# Reshaping a minibinder against an ascorbate-specific EIIA protein

The target is the EIIA component of the ascorbate-specific phosphotransferase system from Aquiluna. Its site is largely helical, combining a hydrophobic patch with histidines and a flank of glutamates. The binder, a 71-residue miniprotein, meets it mainly through two helices.

Target sequence: MLSSAFGPNSIAIARERIDWVSAITQAIGLLQLDDRVGIAYLDEVLAANQELGPYFVVAPGIAIVHAKPSRSVKAVGFALLRLDYPVASGSHNDPVKLVFAFCAKDAESHLELLAEFATLLSSEGNVNLLLNASALSEIRDVINA

Starting binder: SRKERALYIYQQKVLARMLEEGFSAEAIRKTLREVKDNFSIEDAEEVEVIAEKGGEERPLVFDLSKYLKRQ

In silico complex, binder last:
């Protein structure tokens, strides 16, 4: 299910220390590389981050960054940026190490993406593998494309 | 719209809270759908007030039992 929303560029590891805004930017960049969103989507996500603060952080070390469905969304998409150096977002669930990004075309696809996150994140074993993976192939195997 | 934005914020908070409390993925999916189907203008106004009070992280104070009892 999640694998159908990932594309060839949807997974990356940030090997260097980066700040929170850079992490958001890189994660949304993965959606841009897979042609899931137009250029305006990043600005929409950054605006949401500024208005709402750390509501993107849904569990210890895990954020799901997104904007509401809009015409900048070309297709439903899903991406993961894993940070080797966890970053502070302002949440008491900090520091963040897994930055998931998504884009949805409407309320139904938004719901289905959140439900897919629930499935993935409910598996402690899968979450631990994502947190500790050394290579992109290990992360891809957990997503089971 | 203002209601749609509030719905998406609320659903993300529902996801986070139910994950923290150890609910199954099936229960979470069911609850997210009930939220989507039953989200009112009054609910949206409450979410906006809570979100506006927190420029930084604040626990979204809401009563999940409103939706969980309908399961």
């Amino acid at each position: 299910m999640l694998s159908s929303a990932f594309g060839p560029n949807s997974i990356a590891i940030a090997r260097e220390r980066i700040d929170w805004v850079s992490a958001i930017t890189q994660a949304i960049g993965l959606l841009q590389l897979d042609d899931r969103v137009g250029i305006a989507y990043l600005d929409e996500v950054l605006a949401a981050n500024q208005e709402l603060g750390p509501y993107f952080v849904v569990a210890p070390g895990i954020a799901i960054v997104h904007a509401k469905p809009s015409r900048s969304v070309k297709a439903v998409g899903f991406a993961l940026l894993r940070l080797d150096y966890p970053v502070a977002s302002g949440s008491h669930n900090d520091p963040v190490k897994l930055v998931f990004a998504f884009c949805a075309k409407d309320a139904e696809s938004h719901l289905e993406l959140l439900a897919e996150f629930a499935t993935l994140l409910s598996s402690e074993g899968n979450v631990n593998l994502l947190l500790n993976a050394s290579a992109l192939s290990e992360i891809r195997d957990v997503i089971n494309a | 719209s203002r209601k749609e934005r509030a719905l998406y914020i609320y659903q993300q908070k529902v996801l986070a809270r139910m994950l923290e409390e150890g609910f199954s993925a099936e229960a979470i999916r069911k609850t997210l759908r009930e939220v989507k189907d039953n989200f009112s203008i009054e609910d949206a106004e409450e979410v906006e007030v809570i979100a506006e009070k927190g420029g930084e992280e604040r626990p979204l104070v809401f009563d999940l039992s409103k939706y969980l009892k309908r399961q």

All structures and binding effects described here are computed predictions, not measurements.

## 1. Binder Ala51

With proline in place of Ala51, the binder is predicted to associate as readily as the starting design, our initial baseline. This strand alanine only grazes the target's Leu52, and proline makes no lasting contact, so there seems little to lose. Alanine stays.

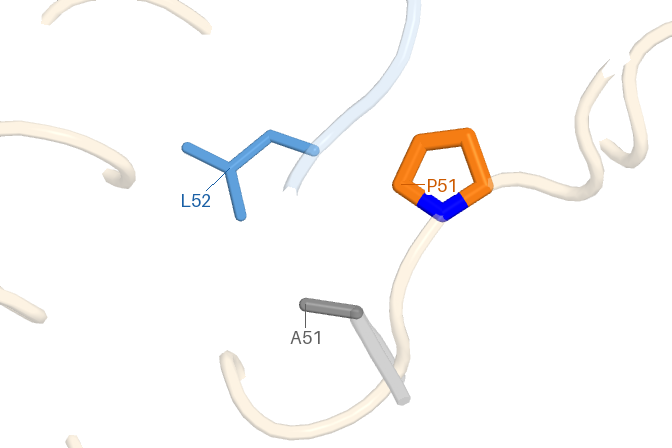
Proline (orange) in place of Ala51 (gray) near target Leu52 (blue), with the old binder overlaid on the new pose. Here and below, any dashes link polar atoms that lie close in one sampled model; a bond that most other predictions lack is treated as absent in the text.

## 2. Binder Leu15 and Glu57

Computationally, the design with aspartate in place of Leu15 and alanine in place of Glu57 binds far less favorably than the baseline. Leu15 rests against target Ala118, while Glu57 hydrogen-bonds to target His92. The variant cannot be placed reliably; burying a charge or losing those bonds could be responsible. Neither change is kept.

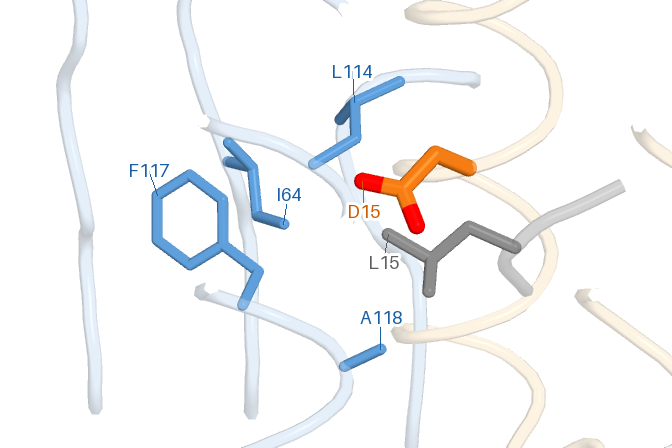
Aspartate in place of Leu15, overlaid on the earlier pose, near target Leu114, Phe117 and Ala118.

## 3. Binder Tyr8 and Leu32

Versus the baseline, leucine in place of Tyr8 with asparagine in place of Leu32 is predicted to bind about equally well. Position 8 trades the target's Pro69 and Ala107 for Tyr55 and His66, while Asn32 only brushes target Leu111 and Leu114. New contacts elsewhere, including binder Gln11 against target Leu114, may compensate. The baseline stands.

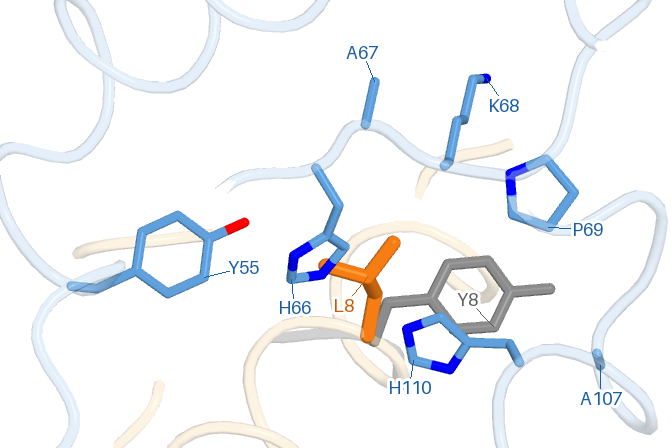
Leucine in place of Tyr8, among target Tyr55, His66, Lys68 and His110.

## 4. Binder Ile9, Lys13 and Ala25

I read leucine in place of Ile9, histidine in place of Lys13 and methionine in place of Ala25 as a large predicted loss. Ile9 and Lys13 lean on target Tyr55, and Ala25 on target Ala118 and Thr119. Methionine might crowd that helix, but without a dependable pose no single change can be blamed. All are dropped.

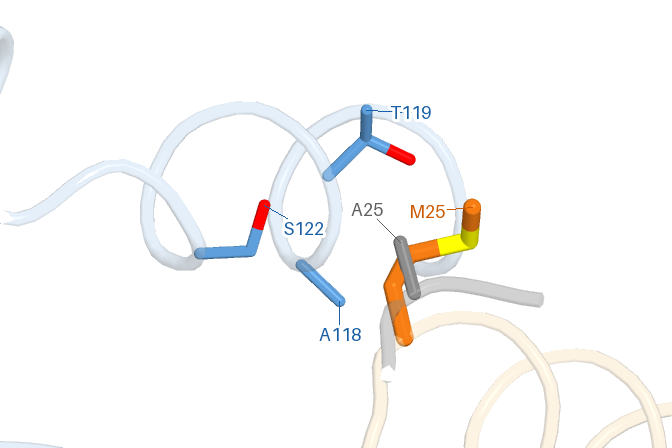
Methionine in place of Ala25, beside target Ala118, Thr119 and Ser122.

## 5. Binder Tyr8 and Leu32

Introduce asparagine in place of Tyr8 and methionine in place of Leu32, and predicted binding hardly shifts. Asn8 hydrogen-bonds to target Tyr55, His66 and His110, perhaps offsetting the lost ring packing. Met32 keeps target Leu114 but gives up Leu111. Neither is carried forward.

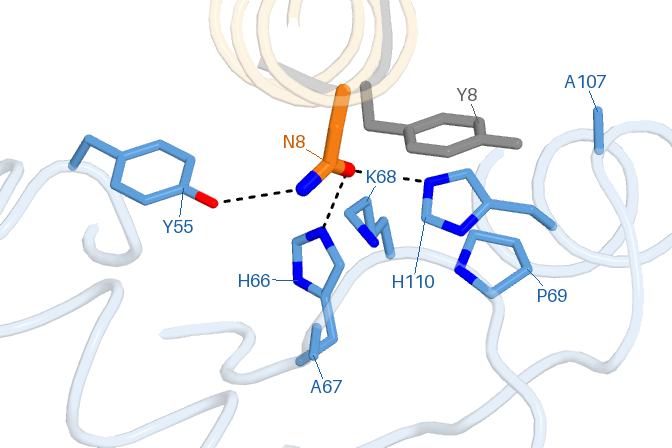
Asparagine in place of Tyr8, near target Tyr55, His66 and His110.

## 6. Binder Gln12 and Ala16

With histidine in place of Gln12 and serine in place of Ala16, the binder is predicted to associate more readily than the baseline. Histidine gives up glutamine's hydrogen bonds to the target backbone at Tyr55, Phe56 and Ile64, but keeps the bond to His66 and adds packing against His66 and Leu114. Serine retains contact with target Val58 and hydrogen-bonds to its backbone. Either the ring's fit or the added hydroxyl could explain the gain, and both enter the baseline.

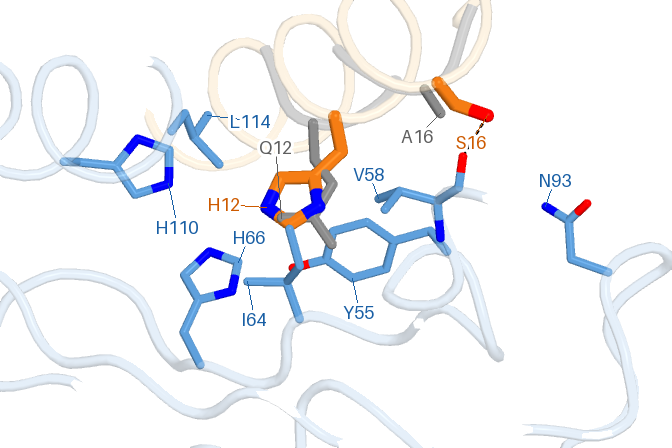
Histidine in place of Gln12 and serine in place of Ala16, with target Tyr55, Val58, His66 and Leu114.

## 7. Binder Lys36

Computationally, leucine in place of Lys36 binds more favorably than the baseline. The salt bridge to target Glu108 goes, while packing against target Ala107, Glu108 and Leu111 remains, and binder Ala25 regains contact with target Ala118. This spot seems to value nonpolar cover above charge pairing. Leu36 joins the baseline.

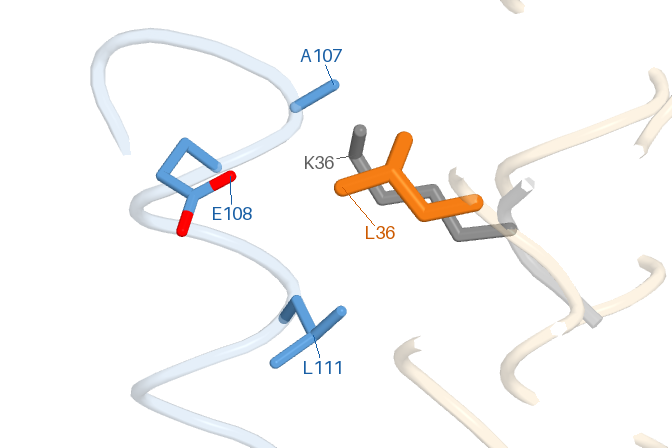
Leucine in place of Lys36, beside target Ala107, Glu108 and Leu111.

## 8. Binder Gln11, His12 and Val61

Versus the baseline, the design with serine in place of Gln11, glutamine in place of His12 and arginine in place of Val61 is predicted to bind worse. The shorter serine loses Gln11's hydrogen bond to target His110. Gln12 recovers its bonds to the target backbone, and position 61 has no stable contact either way. I suspect position 11 or 12, though their effects cannot be separated. None is kept.

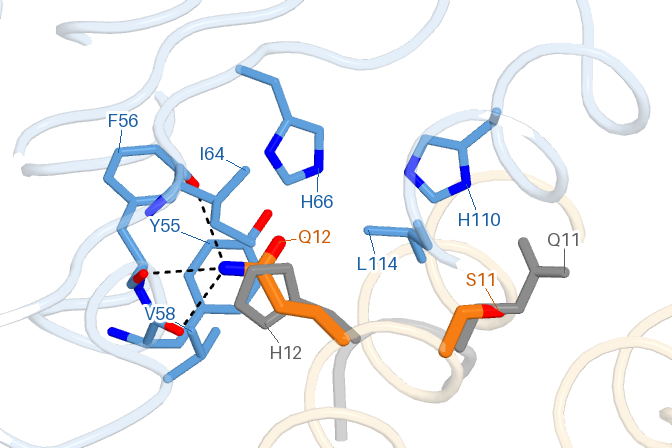
Glutamine in place of His12 and serine in place of Gln11, with target Tyr55, His66 and His110.

## 9. Binder Leu36

As I see it, alanine in place of Leu36 is a loss for predicted binding. A methyl group no longer reaches target Ala107, Glu108 or Leu111, which suggests that leucine does more than simply remove lysine's charge. Leucine stays.

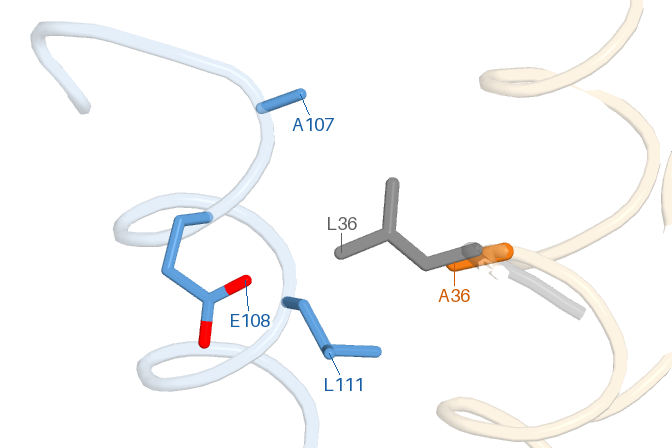
Alanine in place of Leu36, opposite target Ala107, Glu108 and Leu111.

## 10. Binder Leu32

Put tyrosine in place of Leu32 and you get a steep decline in predicted binding. The ring still meets target Leu111 and Leu114, but binder His12 and Leu19 lose target Val58, and binder Arg33 loses target Leu111. Since asparagine and methionine are tolerated in paired changes, aromatic bulk may be disturbing the fit. The baseline holds.

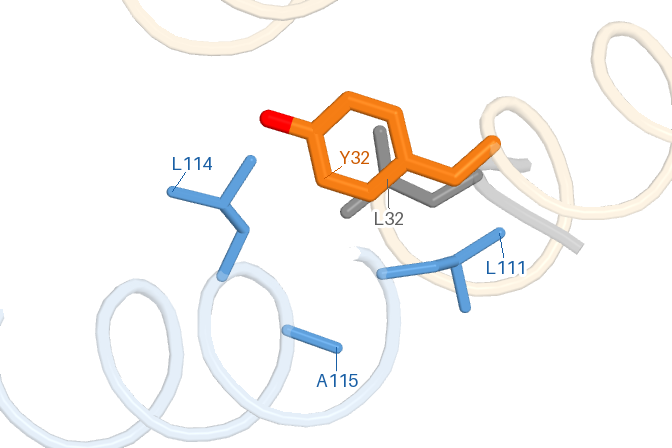
Tyrosine in place of Leu32, near target Leu111, Leu114 and Ala115.

## 11. Binder Arg29

With methionine in place of Arg29, the binder is expected to associate far less readily than the baseline. Methionine preserves contact with target Ala115 but cannot form the salt bridge to target Glu112, which binder Arg33 also loses. Charge pairing appears to matter here, and arginine is retained.

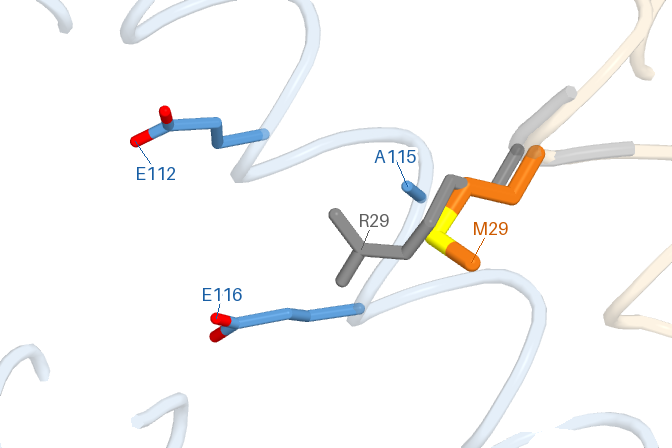
Methionine in place of Arg29, facing target Glu112, Ala115 and Glu116.

## 12. Binder Arg29 and Arg33

Computationally, tryptophan in place of Arg29 with histidine in place of Arg33 binds much less favorably than the baseline. Both arginines pair with target Glu112, and Arg33 also with target Glu108. No trustworthy pose emerges, but largely neutral rings are plausibly poor partners for this acidic stretch. Both arginines stay.

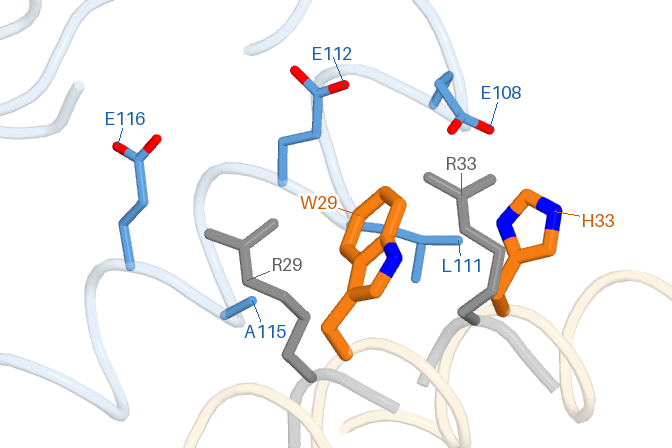
Tryptophan in place of Arg29 and histidine in place of Arg33, with target Glu108, Glu112 and Glu116.

## 13. Binder Gln11

Versus the baseline, valine in place of Gln11 is predicted to bind far worse. Glutamine lies against target His110 and hydrogen-bonds to it, a bond valine's side chain cannot make. That is a likely cost, although the variant's placement is uncertain. Glutamine remains.

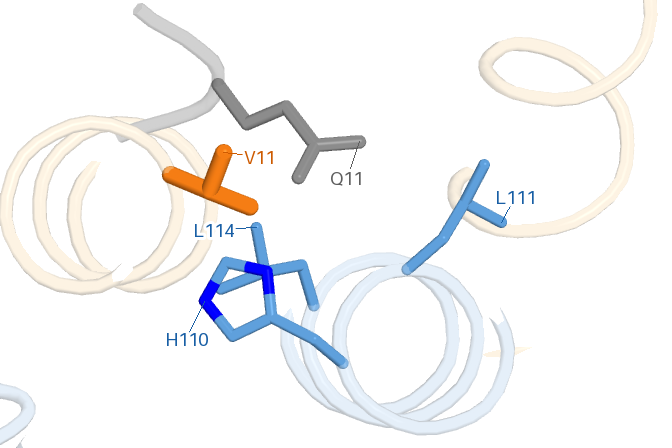
Valine in place of Gln11, overlaid on the earlier pose, near target His110, Leu111 and Leu114.

## 14. Binder Tyr8

To my eye, arginine in place of Tyr8 is a predicted loss for binding. In this baseline, tyrosine hydrogen-bonds to target Tyr55 and the His66 backbone, and nestles among His66, Ala67, Lys68 and His110. Arginine keeps only the His66 packing. Uncharged leucine and asparagine are tolerated in earlier pairs, so positive charge near target Lys68 may be the trouble. Tyrosine stays.

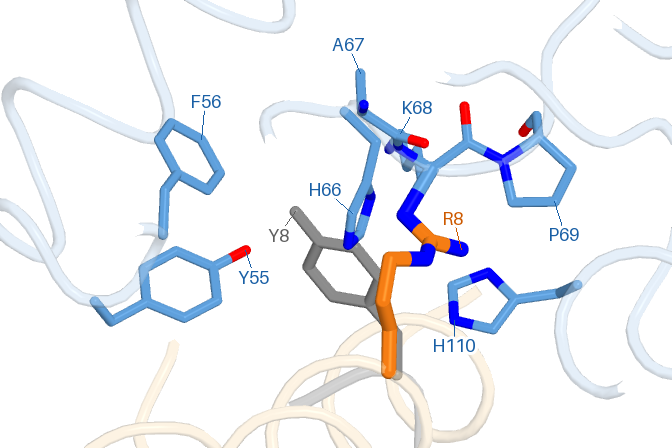
Arginine in place of Tyr8, among target Tyr55, His66, Lys68 and His110.

## 15. Binder Leu36

Introduce isoleucine in place of Leu36 and predicted binding declines. Isoleucine touches target Leu111 but misses Ala107 and Glu108. The two side chains are the same size, so the position of the branch seems to matter. Leucine is kept.

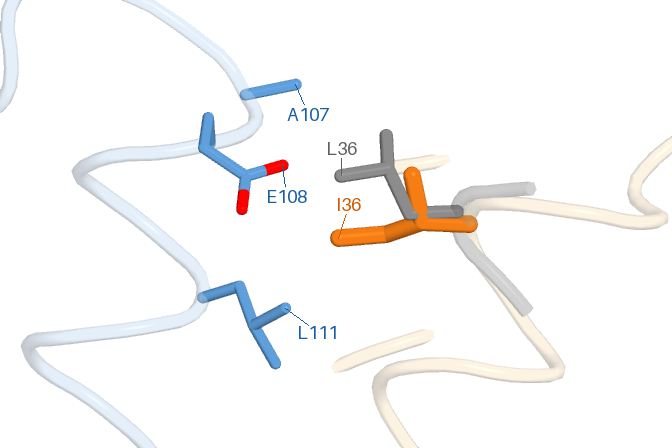
Isoleucine in place of Leu36, near target Ala107, Glu108 and Leu111.

## 16. Binder Gln11

With leucine in place of Gln11, the binder is predicted to associate far less readily than the baseline. Its pose is too uncertain to interpret. Leucine is longer than valine yet also fares badly, pointing to the missing hydrogen bond with target His110 more than to reach. The change is dropped.

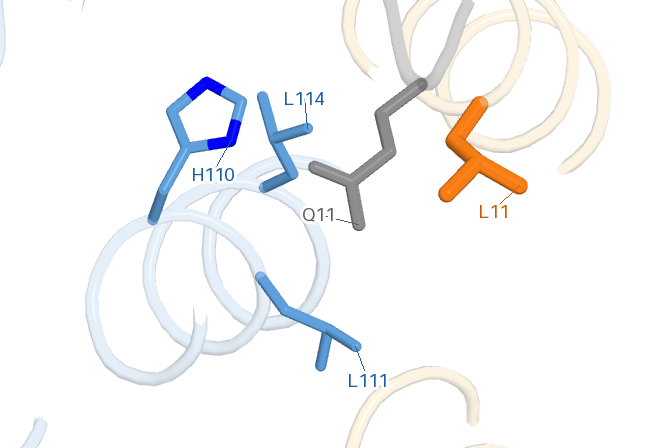
Leucine in place of Gln11, overlaid on the earlier pose, near target His110, Leu111 and Leu114.

## 17. Binder Ile28 and Arg33

Computationally, arginine in place of Ile28 with glutamate in place of Arg33 binds far less favorably than the baseline. Ile28 sits against target Ala118, and Arg33 pairs with target Glu108 and Glu112. With no reliable complex to inspect, I can only suggest charge burial at the first position or repulsion at the second. Neither is kept.

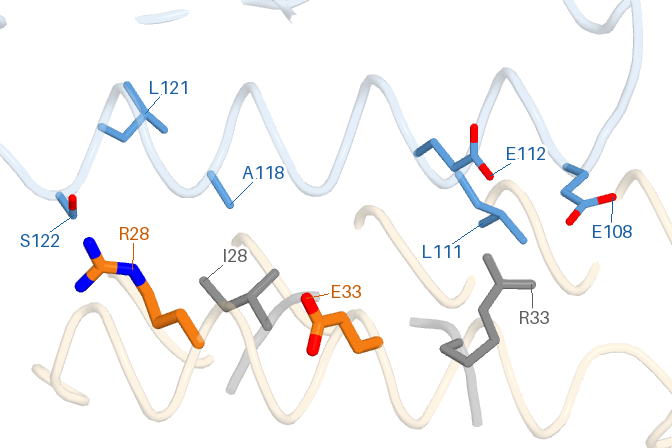
Arginine in place of Ile28 and glutamate in place of Arg33, with target Glu108, Glu112 and Ala118.

## 18. Binder Leu15 and Leu32

Versus the baseline, phenylalanine in place of both Leu15 and Leu32 is predicted to bind far worse. Between them, the leucines cover target Leu111, Leu114 and Phe117. The variant finds no convincing pose. Crowding would agree with the tyrosine result at position 32, though position 15 may contribute. Both leucines stay.

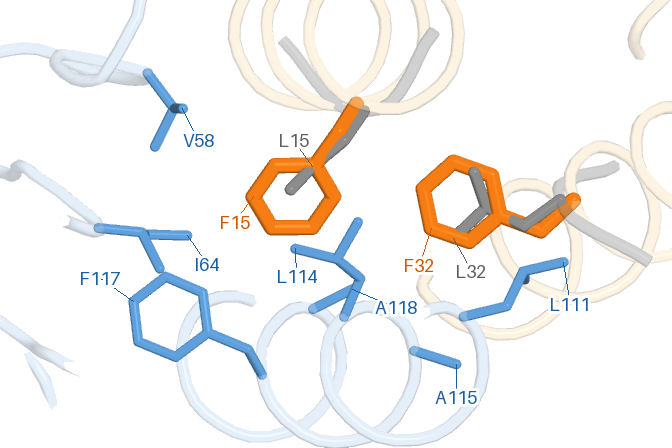
Phenylalanine in place of Leu15 and Leu32, around target Leu111, Leu114 and Phe117.

## 19. Binder Lys13, Asp43 and Arg58

I read leucine in place of Lys13, asparagine in place of Asp43 and lysine in place of Arg58 as a predicted gain. In this baseline Lys13 has no persistent target contact, whereas leucine settles against target Tyr55. Positions 43 and 58 make no steady contact before or after. Nonpolar packing on the ring is the natural explanation, but no design isolates it. All three changes are kept.

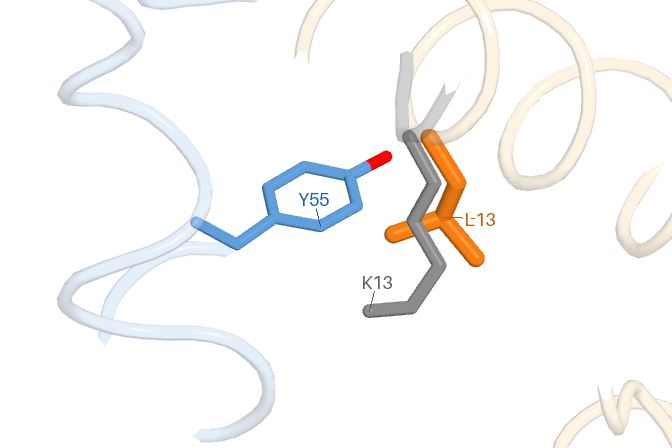
Leucine in place of Lys13, beside target Tyr55.

## What the target asks of a binder

The best design is design 19, predicted to bind far better than the start. It carries His12, Leu13, Ser16, Leu36, Asn43 and Lys58.

Final binder: SRKERALYIYQHLVLSRMLEEGFSAEAIRKTLREVLDNFSIENAEEVEVIAEKGGEEKPLVFDLSKYLKRQ

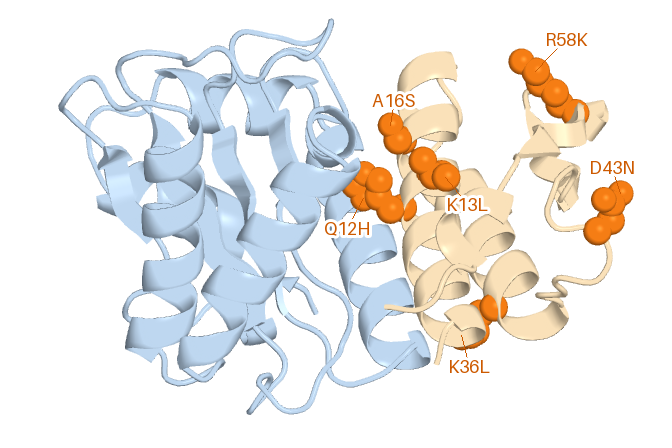
The final complex, with the target pale blue, the binder pale orange and the changed side chains as orange spheres.

On the binder's first helix, the predictions favor polar partners for the target's histidines: Gln11 bonding to target His110, and His12 against target Tyr55, Phe56 and His66. His12 arrives together with Ser16, which touches target Val58, so they share the credit. Leucines at positions 13 and 15 appear to suit target Tyr55 and the Leu114 and Phe117 patch, respectively. Position 8 seems to accept varied uncharged side chains.

On the second helix, they favor arginines at positions 29 and 33 facing the target's Glu108, Glu112 and Glu116, with leucines at 32 and 36 around target Leu111.

They disfavor aliphatic side chains at binder position 11, arginine at 8, an aromatic ring at 32, alanine or isoleucine at 36, and removing the arginines' charge opposite the target's acidic flank.